Mutations in a minibinder against a nucleotidyltransferase domain

The target is a nucleotidyltransferase domain-containing protein from the Terrabacteria group.

Target sequence: MDKRKNKRKIASRETIIRKLKEATASLEKEIKIDKVYLFGSYANGNPRDYSDVDVAVISPDFGKNFINETVFLMEFFHKTGLIVEPHVYTRDEYKEAIEGTFLYDEVIQKGITI

Starting binder sequence: QRRLENLSAEELPDEFIRLMRIARRRLPRDELEDAYVEILERFSEYPNFDDEVLDFFLDRFEEIIQ

All structures and binding effects described here are predicted by computation, and none is measured.

The first mutant is R18S/L27A. The binder's Arg18 forms a salt bridge with target Asp52 and lies against Met74, while its Leu27 rests on target Phe66. After R18S/L27A, the binder is predicted to lose affinity relative to the starting design, which is kept. Ser18 hydrogen-bonds to target Glu85, and Ala27 still touches Phe66, but the shorter side chains probably cannot make up for the lost ion pair and buried surface.

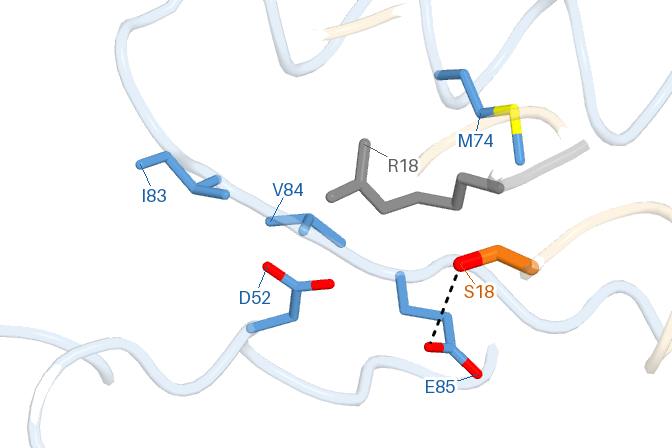
R18S near target Asp52, Met74 and Glu85, with the old side chain gray, the new one orange and target residues blue. These views use one predicted model apiece and draw its polar contacts as dashes; the text counts only contacts that most of the models share.

In L19R/A35P, the binder's Leu19 starts out against target Thr70, Val71 and Met74, and its Ala35 against Ile67. The mutations severely compromise predicted affinity and are dropped. No reliable bound arrangement emerges. Either could be responsible, since arginine brings charge to a largely nonpolar patch and proline tends to disrupt a helix.

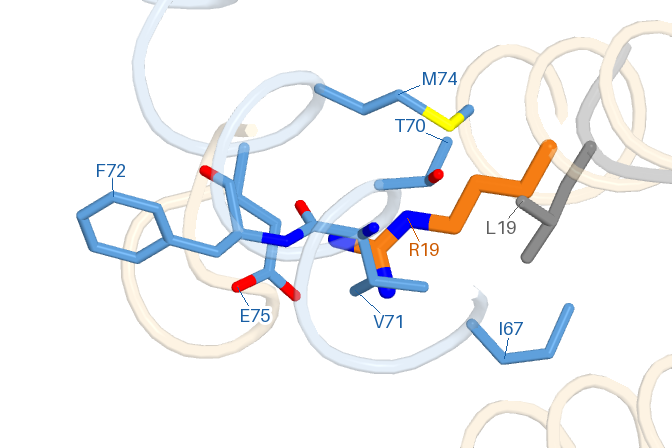
L19R overlaid on the earlier pose, near target Thr70, Val71 and Met74.

L27Y/R42I replaces the binder's Leu27, on target Phe66, and Arg42, which hydrogen-bonds to target Asn68 and touches Val71. For this variant, predicted binding improves, making it the best design so far. Tyr27 covers Ile67 as well as Phe66, while Ile42 keeps the Val71 contact without the hydrogen bond. A better nonpolar fit may outweigh that loss and a few others nearby.

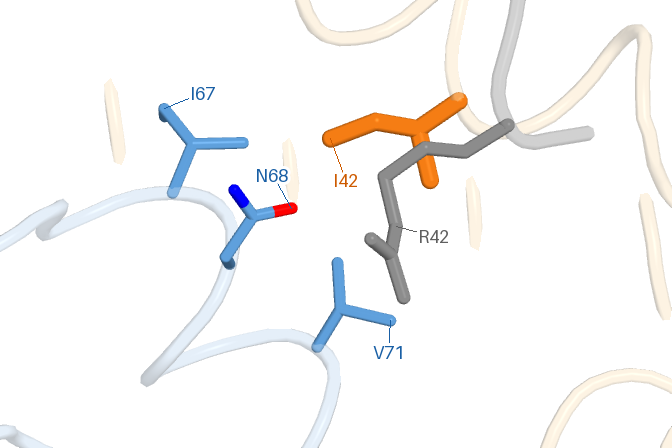
R42I beside target Ile67, Asn68 and Val71.

R26N/Y46D alters the binder's Arg26, which lies on target Phe66 and pairs with Glu93, and Tyr46, which touches and hydrogen-bonds to target Glu75. Relative to the best design so far, this mutant is expected to bind worse, and it is set aside. Asn26 retains Phe66 but not the salt bridge, and Asp46 makes no lasting contact. Both mutations plausibly make the binder less suited to these acidic residues.

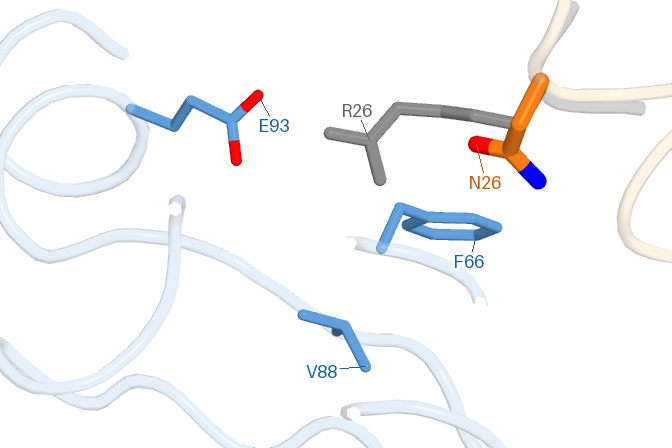
R26N with target Phe66, Val88 and Glu93.

Q1S/E15W changes the binder's Gln1, which has no stable contact, and Glu15, which lies against target Met74. The variant's modelled engagement with the target intensifies, and both mutations are carried forward. Ser1 remains free, whereas Trp15 spreads across Met74, Glu75 and His78. The binder's Arg3 gains a hydrogen bond to target Asn68, and its Glu11 stops packing against His78. The broad indole ring is the likelier source of the gain, though it is not tested alone.

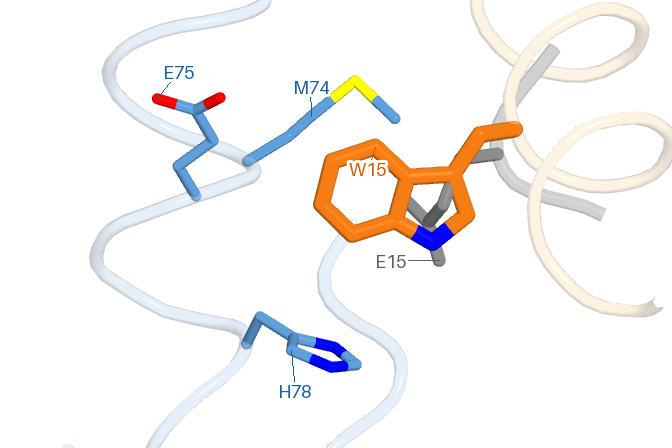
E15W beside target Met74, Glu75 and His78.

E38H/E52R replaces the binder's Glu38, which hydrogen-bonds to target Asn65 and touches Ile67, and Glu52, which has no regular partner. Here predicted binding deteriorates versus the best design so far, so neither is adopted. His38 keeps Ile67 but hydrogen-bonds to Asn68, and the binder's Arg3 loses its own bond to that residue, suggesting competition for one partner. Arg52 makes no lasting contact.

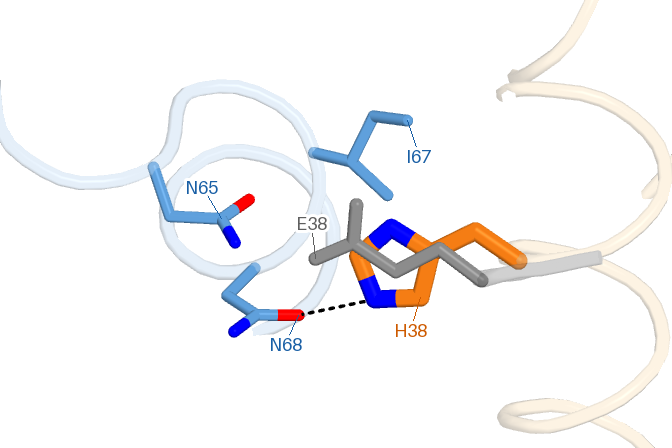
E38H with target Asn65, Ile67 and Asn68.

W15E/E38S removes the binder's tryptophan from target Met74, Glu75 and His78, and its glutamate from Asn65 and Ile67. After these mutations, the binder is predicted to lose affinity, and the best design so far stands. Glu15 reaches only Met74, Ser38 has no steady partner, and the bond from binder Arg3 to target Asn68 disappears. Reduced coverage at both positions is a likely cause.

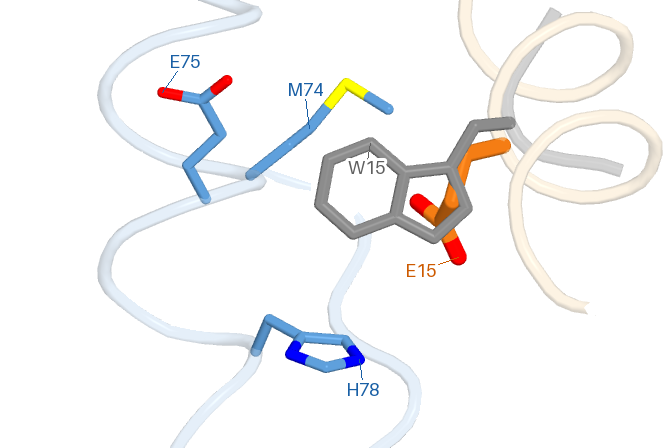
W15E beside target Met74, Glu75 and His78.

In E11D/Y46R, the binder's Glu11 initially just grazes target His78, and its Tyr46 hydrogen-bonds to Glu75. The pair sharply compromises computed affinity and is discarded. The complex cannot be modelled with confidence. Arginine might seem a natural partner for glutamate, but the tyrosine ring may matter more than charge, or the shorter Asp11 may unsettle its helix.

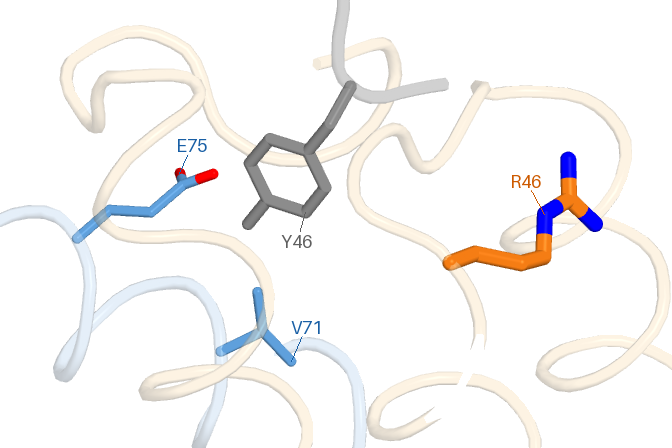
Y46R overlaid on the earlier pose, near target Val71 and Glu75.

Y36F/R60A concerns the binder's Tyr36, in its second helix, and Arg60, in its third, neither in steady contact with the target. For this variant, predicted binding improves, and it becomes the best design so far. The new residues also stay off the target, so contacts do not explain the gain. An effect on the binder's own fold is possible.

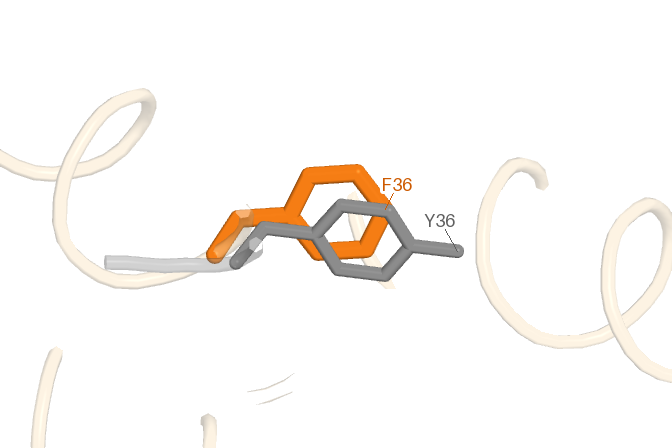
Y36F, with no target residue close enough to draw.

E31Q/F57Y changes the binder's Glu31 and Phe57, in the same two helices and likewise without stable target contacts. Relative to the best design so far, the mutant is predicted to bind better, and both mutations are retained. Neither new residue engages the target, but the binder's Arg25 gains a hydrogen bond to target His87. Any benefit is presumably indirect.

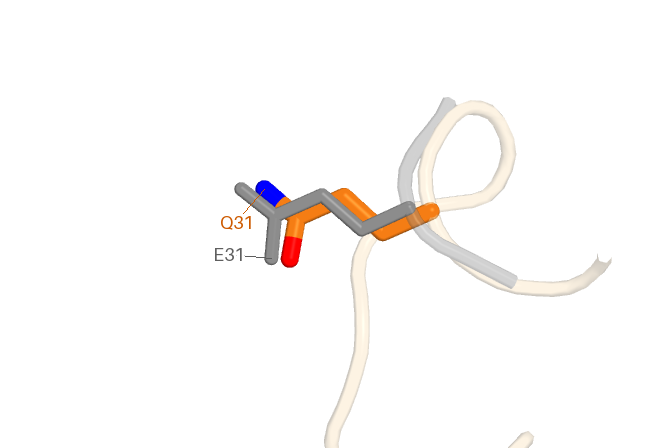
E31Q, with no target residue near enough to show.

L4M/L19T replaces the binder's Leu4, which touches target Glu75 and bonds to it through the backbone, and Leu19, on target Thr70, Val71 and Met74. The variant's predicted engagement fades drastically, and it is not kept. No dependable pose is found. Threonine is smaller and more polar than leucine and may fill the patch poorly, although Met4 could contribute.

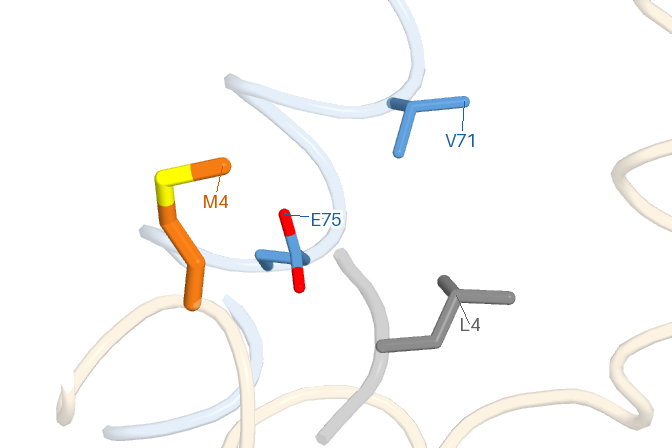
L4M overlaid on the earlier pose, near target Val71 and Glu75.

L19I/I39A changes the same Leu19 along with the binder's Ile39, which rests on target Ile67. Here predicted binding holds about steady, and the best design so far is unchanged. Ile19 contacts Ile67, Val71 and Met74, while Ala39 only brushes Ile67. The binder's Ala35 and Ile42 pick up target Ile67 and Val71, respectively. Nonpolar neighbors seem able to compensate when position 19 keeps its size and character.

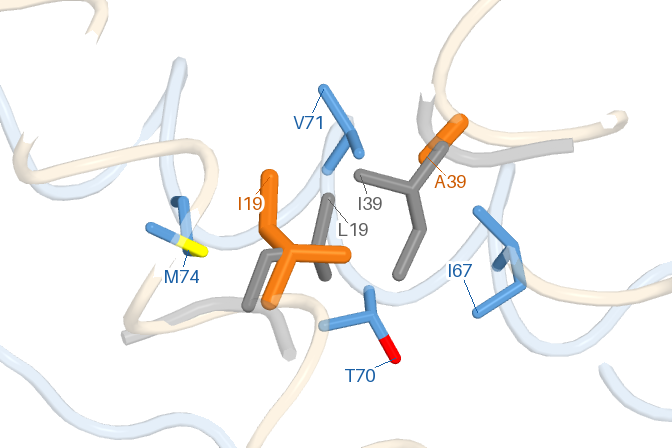
L19I and I39A with target Ile67, Thr70, Val71 and Met74.

R3G/W15Q alters the binder's Arg3, bonded to target Asn68, and Trp15, on target Met74, Glu75 and His78. After these mutations, the binder shows a large predicted loss in affinity, and both are rejected. Gly3 hardly meets Glu75, and Gln15 keeps only Met74. Binder Leu4 also releases Glu75, and binder Arg18 loses a hydrogen bond to the backbone of target Val84. A flexible glycine and the missing ring may together loosen this end of the interface.

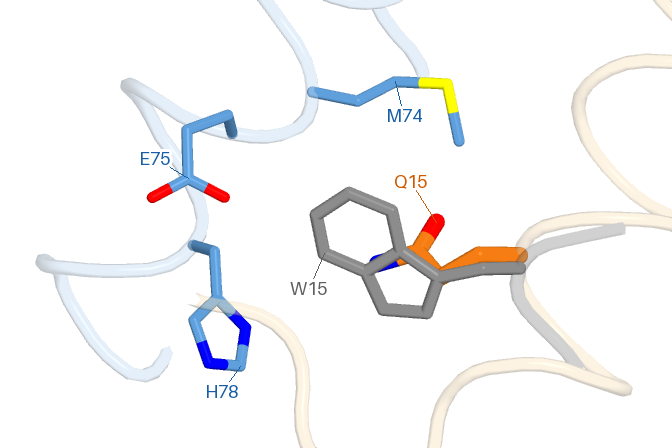
W15Q beside target Met74, Glu75 and His78.

L7R/I22W replaces the binder's Leu7, on target His78, and Ile22, which sits against target Phe66, Thr70 and Glu85. The mutations greatly compromise modelled affinity and are left behind. Arg7 gains a salt bridge to Glu75 and a hydrogen bond to His78, while Trp22 trades Glu85 for Ile67. However, binder Leu4 loses its backbone bond to Glu75, Arg25 its bond to His87, and Tyr27 its contact with Phe66. The bulky tryptophan may displace its neighbors, a cost the new polar contacts apparently cannot repay.

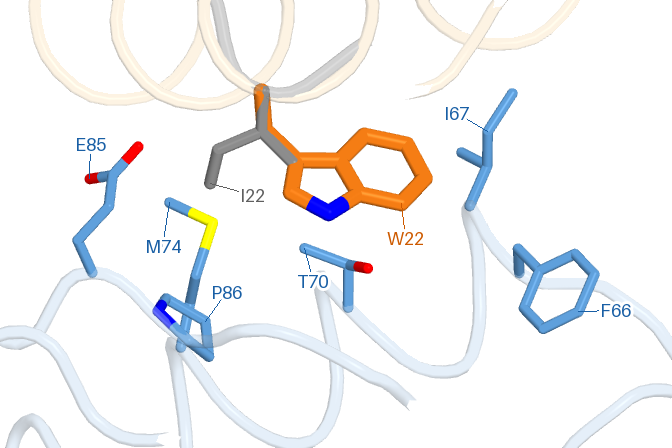
I22W among target Phe66, Ile67, Thr70 and Glu85.

In E11P/Y27S, the binder's Glu11 begins hydrogen-bonded to target His78, and its Tyr27 covers Phe66 and Ile67. For this variant, predicted binding deteriorates markedly, so the best design so far remains. The binder cannot be placed reliably. Proline may distort the first helix, and serine offers little to cover the nonpolar pair.

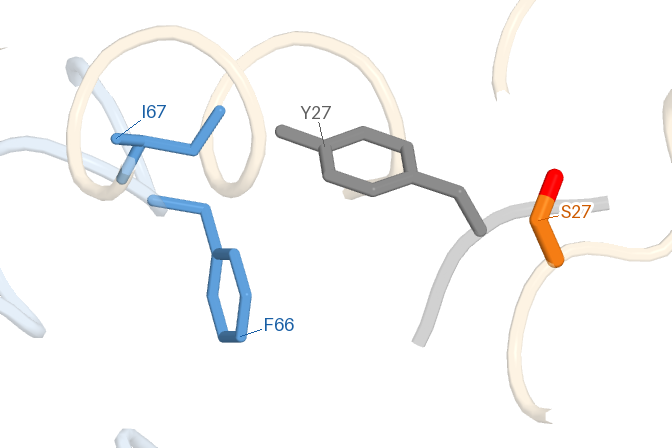
Y27S overlaid on the earlier pose, near target Phe66 and Ile67.

W15I/A35I changes the binder's Trp15, on target Met74, Glu75 and His78, and Ala35, which skims Ile67. Relative to the best design so far, the mutant is expected to bind worse, and it is not adopted. Ile35 packs against Phe66 and Ile67, and neighboring binder residues gain contacts. Yet Ile15 only grazes Val71 and Met74, while binder Leu4 and Glu11 lose their bonds to Glu75 and His78. Position 15 seems to need breadth as well as nonpolar character.

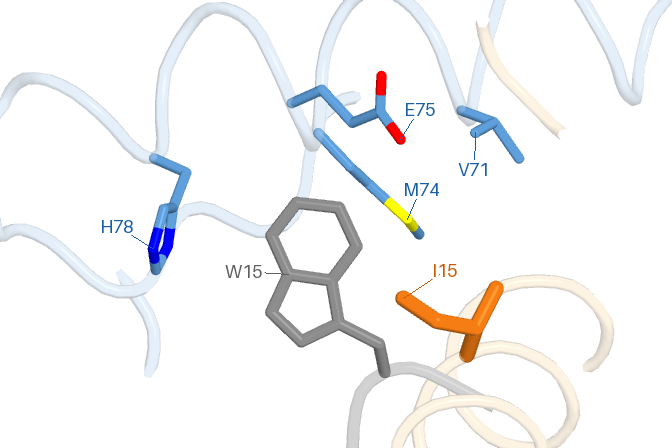
W15I with target Val71, Met74, Glu75 and His78.

L19A/Y27M replaces the binder's Leu19, on target Thr70, Val71 and Met74, and Tyr27, on target Phe66 and Ile67. The variant's computed engagement fades steeply, and the mutations are dropped. No credible complex is obtained. Alanine probably leaves a gap in the nonpolar contact, and methionine may not replace the ring.

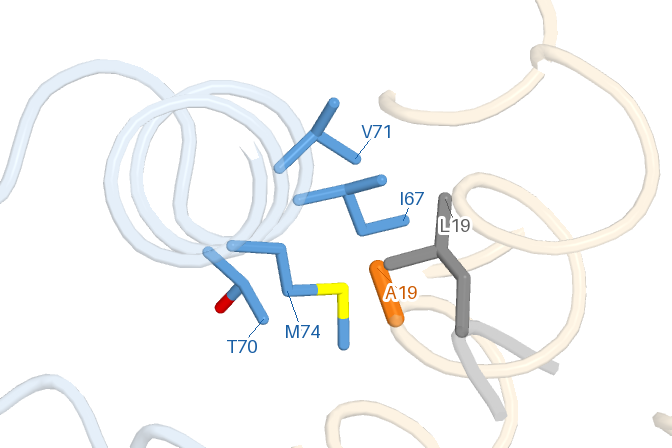
L19A near target Ile67, Thr70, Val71 and Met74.

The best design overall carries Q1S/E15W/L27Y/E31Q/Y36F/R42I/F57Y/R60A. It is predicted to bind far better than the starting design, with a confidently modelled interface.

Final binder sequence: SRRLENLSAEELPDWFIRLMRIARRRYPRDQLEDAFVEILEIFSEYPNFDDEVLDFYLDAFEEIIQ

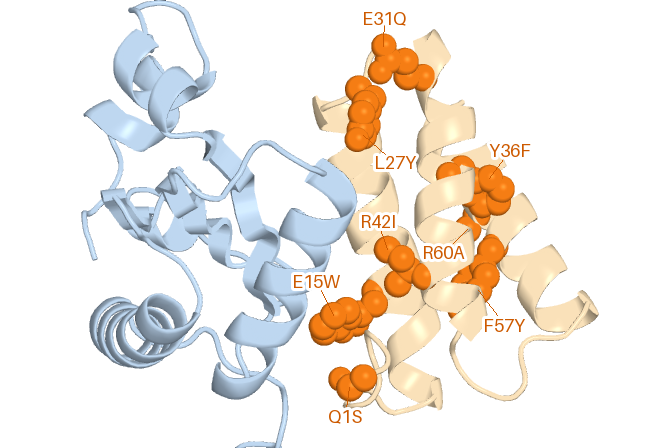
The final complex, with the target pale blue, the binder pale orange and side chains that differ from the start as orange spheres.

The predictions favor a binder that covers the target's helical face from Phe66 to His78 with well-fitted nonpolar side chains. On the binder, that means tryptophan at 15 across target Met74, Glu75 and His78, leucine or isoleucine at 19 against Val71 and Met74, isoleucine at 22 against Phe66 and Thr70, and tyrosine at 27 over Phe66 and Ile67. Around this core, they favor keeping binder Arg3 for target Asn68, Arg18 for Met74 and the Val84 backbone, Arg25 for Glu85 and His87, and Arg26 for Glu93, along with the binder's Glu38 and Tyr46.

They disfavor smaller side chains at 15, small or polar ones at 19 and 27, extra bulk at 22, and proline in the contacting helices. Because every mutation is tested with a partner, these preferences for single positions remain inferences.